Q: The target is a carrier domain-containing protein from Streptomyces, possibly just one domain of it, with this sequence: MTTATVNIEDLRALIAGALETEPDEVTDTAHFTDELEIDSLMLLEISTRIENAYGIPVDDVVISGVQTLAELHTFLTSRLGGEQSA

The starting design is a 66-residue minibinder: SEEDFEEMLEEAAEAVDPGKEEAAVELGRALRRGKPSLSYFQRRFSLRDMERLIPVFRRHRRRARQ

The two are predicted to dock like this:
Amino acid sequence: MTTATVNIEDLRALIAGALETEPDEVTDTAHFTDELEIDSLMLLEISTRIENAYGIPVDDVVISGVQTLAELHTFLTSRLGGEQSA
Amino acid sequence: SEEDFEEMLEEAAEAVDPGKEEAAVELGRALRRGKPSLSYFQRRFSLRDMERLIPVFRRHRRRARQ
Repeated sequence: MTTATVNIEDLRALIAGALETEPDEVTDTAHFTDELEIDSLMLLEISTRIENAYGIPVDDVVISGVQTLAELHTFLTSRLGGEQSA
Repeated sequence: SEEDFEEMLEEAAEAVDPGKEEAAVELGRALRRGKPSLSYFQRRFSLRDMERLIPVFRRHRRRARQ
């Protein structure tokens, strides 16, 4: 599998697609719920696409602790890197 | 209104695999209230079901905003 690395620009495009907006409006530090106004349907779409692409579930607990693109990228990178430390 | 919402629920029930129709209706009602539990619905639906449901709900959301 060659998907062990998470590309932050792929994540940006994924989020922008769910918002139906341009990637440059999804800044690294913009809060998903407070600034980008991502609603519940958009969250379902984003979480589904992330699990499809990386095999990592993104549920209510993750969303409560990850509110920006930068935090999401760090979370996913940590989960993929952690599996290699065995 | 209400008739459009009921049509949406029927479309959602038809979009999913057999045996998951009630869960699709529950999701549509939860989205209308704005408080779906992601983990609950993620455990009920495969990726395939979700890919078929999302267009149904997005179409209704556009109509409701008009």

How does it sit on the target?

A: Every structure and outcome here is a computed prediction, not a laboratory measurement. The binder's Leu27, Leu31, Leu38, Met50 and Phe57 cover a hydrophobic patch formed by target Leu41 and Leu44. On the binder's fourth helix, Arg58 forms salt bridges with target Glu20 and Glu45, and Arg61 with target Asp39. Binder Ser37 and the backbone of Leu38 hydrogen-bond to target Asp60. This design is the initial reference, and any variant that improves on the reference replaces it.

Q: Is binding gained or reduced with the binder edit L38F?

A: Neither; predicted binding is about the same. Leu38, in the binder's third helix, rests against target Leu44 and Asp60. Phenylalanine keeps those contacts and the backbone hydrogen bond, and also reaches target Ser40, Leu43, Asp59 and Ile63. The ring appears to fit, but touching more surface brings no clear benefit, so leucine stays.

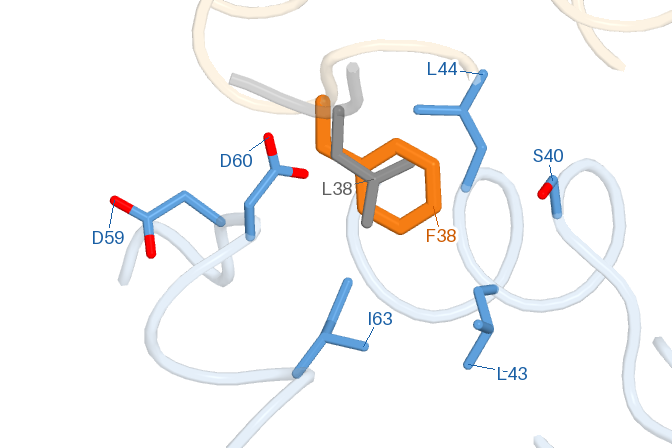
L38F, with the old side chain in gray, the new one in orange, and target residues including Leu43, Leu44, Asp60 and Ile63 in blue. Each close-up shows one of several predicted models, with close polar atoms joined by dashes; the text counts only contacts that most of the models share.

Q: Would L47E be a step backward for this binder?

A: No, the prediction is more like standing still. Leu47, on the binder's fourth helix, lies against target Thr48 and Asn52, while glutamate touches only Asn52. Binder Arg58 also loses contact with target Leu41. A hydrophobic side chain seems optional at position 47, and the reference is unchanged.

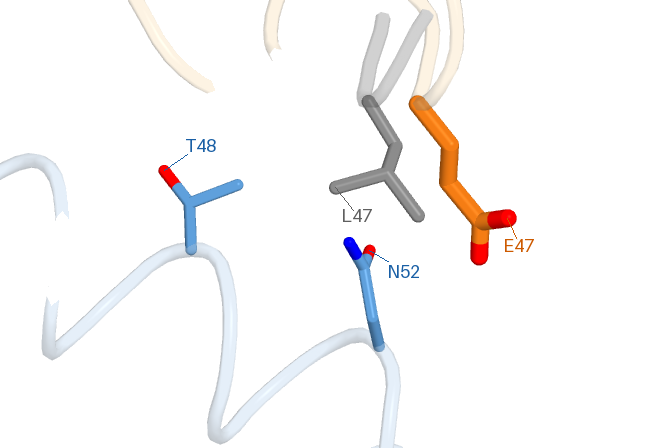
L47E beside target Thr48 and Asn52.

Q: Summarise the binding consequence of the F57Y variant.

A: Essentially unaltered binding, as modelled. On the binder's fourth helix, either ring leans on target Leu41. The added hydroxyl finds no partner on the target, which suggests that the ring does the work. Phenylalanine stays.

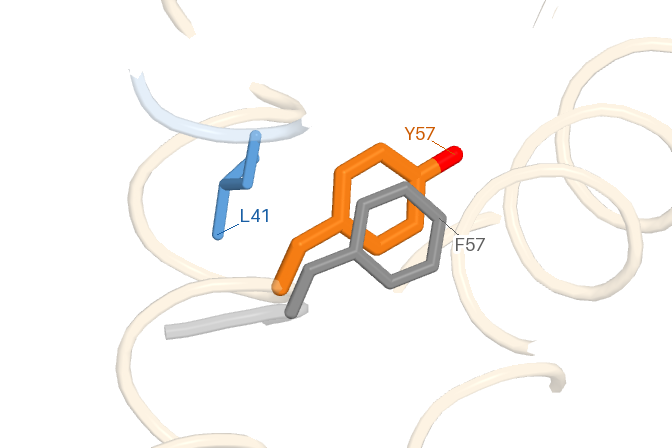
F57Y next to target Leu41.

Q: Does L31K gain binding or reduce it?

A: It sharply reduces predicted binding and is dropped. Leu31, on the binder's second helix, nestles against target Ser40, Leu41 and Leu44. With lysine, the binder cannot be placed reliably on the target, so the new contacts are unknown. A likely cause is the cost of burying a charge against two leucines.

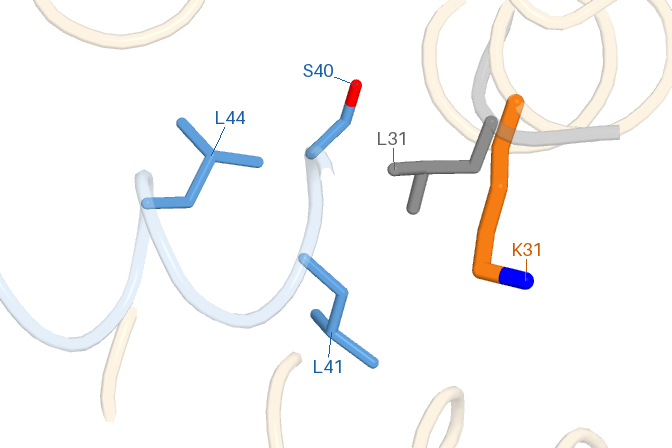
L31K laid onto the earlier design's pose, with target Ser40, Leu41 and Leu44.

Q: Would L38H set the binder back?

A: No, it is expected to hold about level, so the reference stands. Histidine keeps leucine's contact with target Leu44 and its backbone hydrogen bond to Asp60, and trades packing against Asp60 for target Leu43 and Ile63. Elsewhere, binder Arg58 stops packing against target Glu20 and Leu41. Like phenylalanine, this ring is tolerated without an advantage.

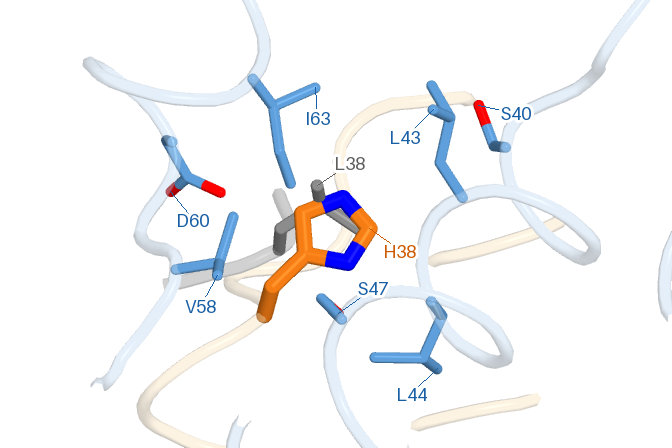
L38H among target residues including Leu43, Leu44, Asp60 and Ile63.

Q: What does G34S mean for binding?

A: Little predicted change. Gly34, in a binder loop, only grazes target Ser40, and serine makes no lasting contact. The loop apparently accepts a small side chain but gains nothing from it, so glycine remains.

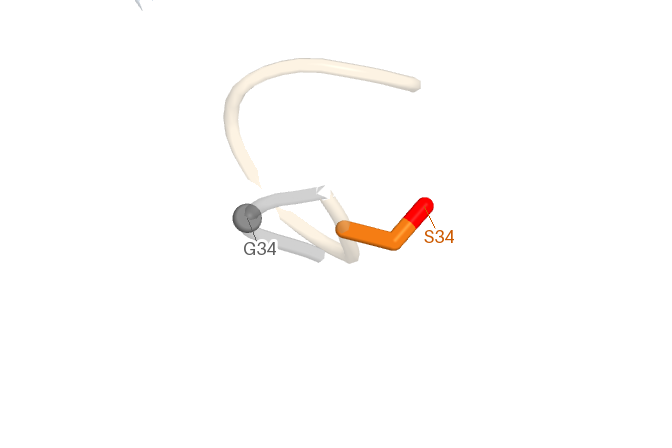
G34S, with no target residue close enough to be drawn.

Q: Is binding gained or reduced with R58M?

A: Neither, by the prediction, and the edit is left behind. The binder gives up arginine's salt bridges to target Glu20 and Glu45, while methionine keeps the contact with target Leu41 and adds Met42. The new hydrophobic packing may make up for the lost charge pairing.

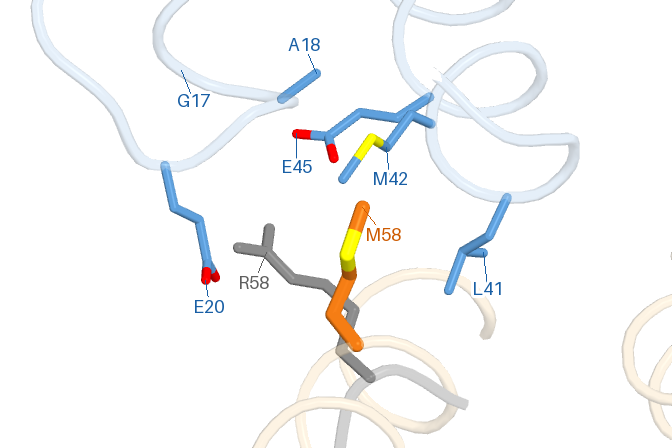
R58M with target residues including Glu20, Leu41, Met42 and Glu45.

Q: Would L47N be a step backward?

A: No, computed binding hardly moves. Asparagine loses leucine's contact with target Thr48 but stays against Asn52 and hydrogen-bonds to it. Such a bond may do little more than replace one to water. The reference keeps leucine.

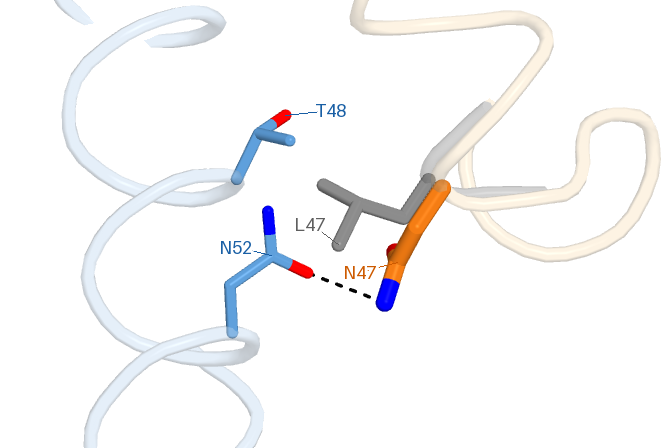
L47N alongside target Thr48 and Asn52.

Q: Summarise what R58K does to binding.

A: Enhanced binding is predicted, and this variant becomes the reference. Lysine preserves arginine's salt bridges to target Glu20 and Glu45 and its packing against Glu20 and Leu41, and now lies against Glu45 too. Since methionine merely matches arginine, the advantage may come from combining a slim chain with a positive tip between the two acids.

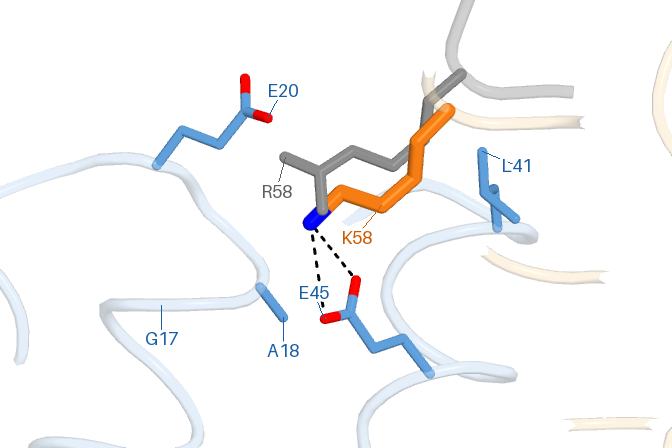
R58K with target residues including Glu20, Leu41 and Glu45.

Q: On that reference, is binding gained or reduced with L47K?

A: Neither; it is modelled as about equal, and leucine stays. In this reference, binder Leu47 touches target Glu51. Lysine touches both Glu51 and Asn52 but forms no salt bridge, and binder Leu38 loses contact with target Asp59. Placing opposite charges near each other does not guarantee that they pair.

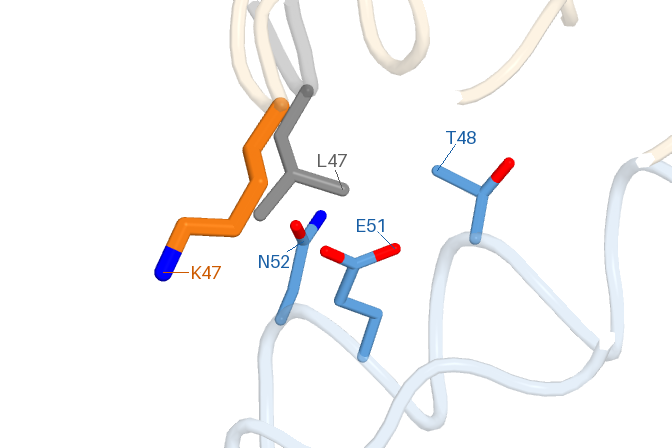
L47K near target Thr48, Glu51 and Asn52.

Q: Would P36V be a step backward for this binder?

A: No, a predicted step forward, making R58K/P36V the reference. Proline and valine both rest on target Ser40 from a binder loop, and neighbouring binder Ser37 loses its hydrogen bond to target Asp60. These contacts do not explain the gain. Possibly the loop settles better without proline's backbone constraint.

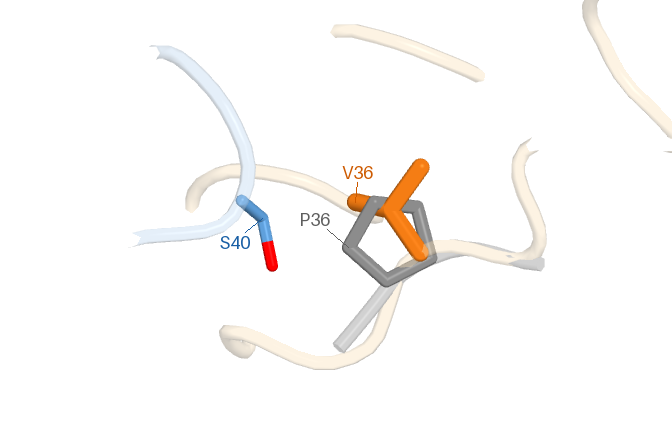
P36V beside target Ser40.

Q: What is the binding consequence of E10R?

A: Much the same binding is expected, so the edit is not kept. Position 10 is on the binder's first helix, where neither glutamate nor arginine holds a contact with the target. That probably explains why reversing the charge matters so little.

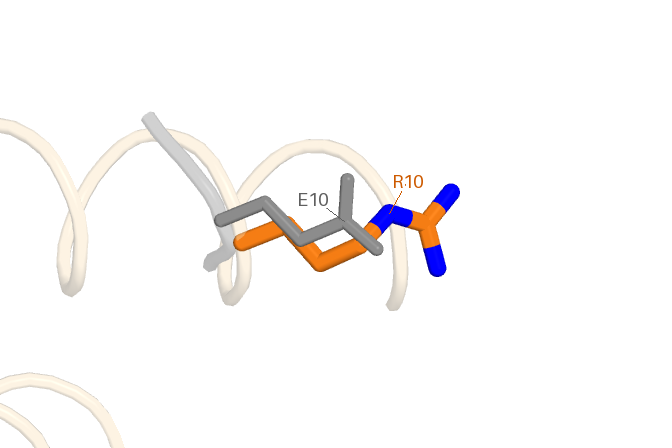
E10R, with no target residue near enough to show.

Q: Is binding gained or reduced with R33A?

A: Reduced, in the prediction, so arginine stays. Neither residue at this position on the binder's second helix engages the target consistently. Elsewhere, binder Lys58 loses a hydrogen bond to the backbone of target Gly17, though that need not be the cause. Arg33 might support the binder's own structure or complement the target's negative charge from a distance; the contacts leave this open.

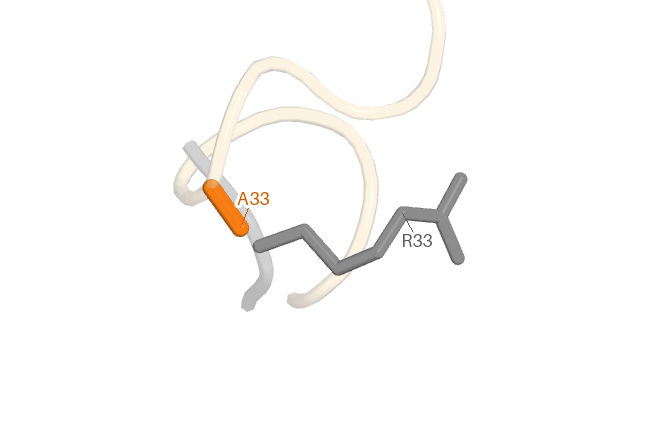
R33A, with no target residue within drawing range.

Q: Would R61Q cost the binder ground?

A: No, it roughly holds its ground in the model. Glutamine replaces arginine's salt bridge to target Asp39 with a hydrogen bond and no longer touches target Leu41. Meanwhile, binder Ser37 regains its hydrogen bond to target Asp60. A neutral polar partner for Asp39 seems adequate, but the reference retains arginine.

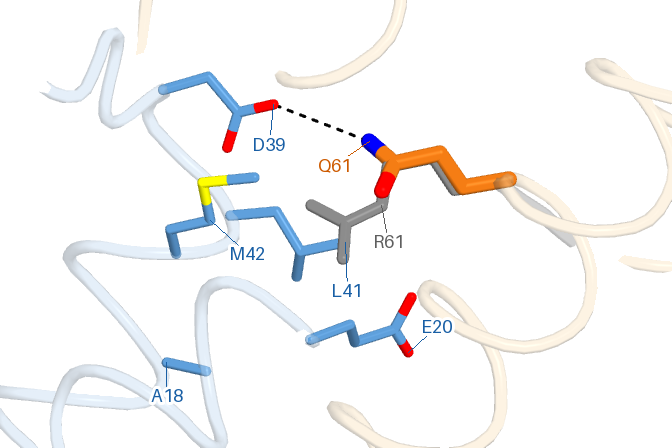
R61Q with target residues including Asp39, Leu41 and Met42.

Q: Summarise the effect of P55A on binding.

A: Stronger predicted binding, and the reference becomes R58K/P36V/P55A. Neither proline nor alanine has a stable contact with the target here, but adjacent binder Ile54 now reaches target Leu44. Proline tends to disrupt helices, so alanine may let the fourth helix sit better. Binder Lys58 again loses its bond to target Gly17, which suggests that bond is dispensable.

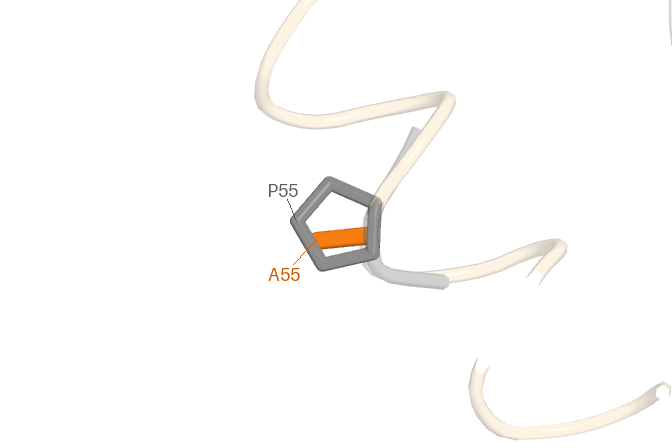
P55A, with no target residue close enough to appear.

Q: Does F57L raise binding or lower it?

A: It lowers computed binding, so phenylalanine stays. Leucine still meets target Leu41, and the contact alone does not account for the drop. Given that tyrosine is tolerated, a broad aromatic face probably covers Leu41 better than a smaller, branched side chain does.

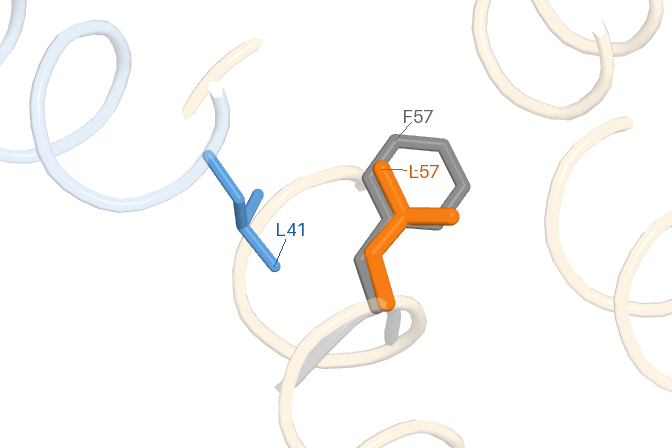
F57L next to target Leu41.

Q: Would L38Y be a step backward?

A: Yes, predicted binding worsens greatly, and leucine is retained. Tyrosine keeps the contacts with target Leu44 and Asp60, including the backbone hydrogen bond. It loses target Asp59, adds Leu43 and Ile63, and hydrogen-bonds to the backbone of Ser40. Phenylalanine and histidine are tolerated, so a ring alone is an unlikely cause; the hydroxyl's extra length or the cost of burying it may be. Those variants come from an earlier reference, however, so the comparison is imperfect.

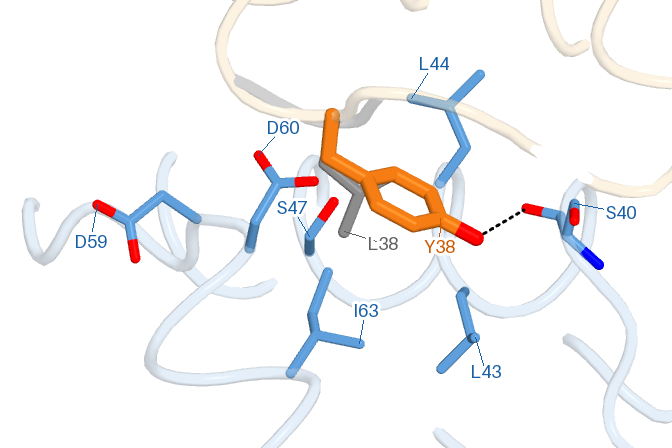
L38Y among target residues including Ser40, Leu43, Leu44, Asp60 and Ile63.

Q: Sum up the binding consequence of M50L.

A: About the same predicted binding, and methionine stays. Met50, on the binder's fourth helix, lies against target Leu44 and Thr48, which the shorter leucine only brushes. Close packing from this position seems to contribute little.

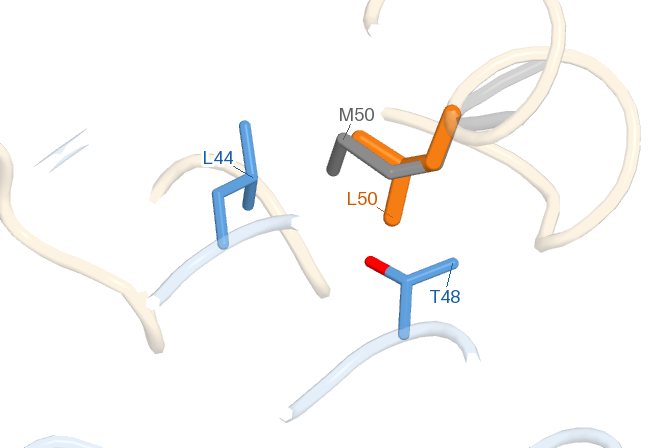
M50L near target Leu44 and Thr48.

Q: Which design is best overall?

A: The one carrying P36V/P55A/R58K. It is predicted to bind far better than the start, with a confidently modelled interface. Its sequence is: SEEDFEEMLEEAAEAVDPGKEEAAVELGRALRRGKVSLSYFQRRFSLRDMERLIAVFKRHRRRARQ

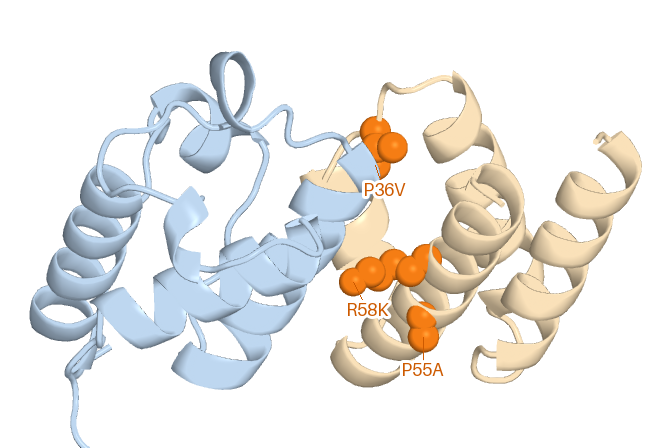
The whole final complex, with the target in pale blue, the binder in pale orange, and the side chains of P36V/P55A/R58K as orange spheres.

Q: What does this target want from a binder?

A: The predictions favor hydrophobic cover for target Leu41 and Leu44, supplied by binder Leu27, Leu31, Leu38, Met50, Ile54 and Phe57. They support leucine at 31, an aromatic ring at 57, and leucine at 38, where rings add contacts without benefit.

Around that patch, they favor positive or polar partners for the target's acids. Binder Lys58 pairs with target Glu20 and Glu45 and does better than arginine. Binder Arg62 also pairs with Glu20, and binder Arg61 with target Asp39, though glutamine serves about as well at 61. Binder Leu38 and Ser39 hold target Asp60 through backbone hydrogen bonds.

Within the binder, valine at 36 and alanine at 55 are preferred to proline, while positions 10, 34, 47 and 50 are indifferent to the edits tried. The edits to avoid are L31K and L38Y above all, followed by F57L and R33A, even though binder Arg33 makes no lasting contact with the target.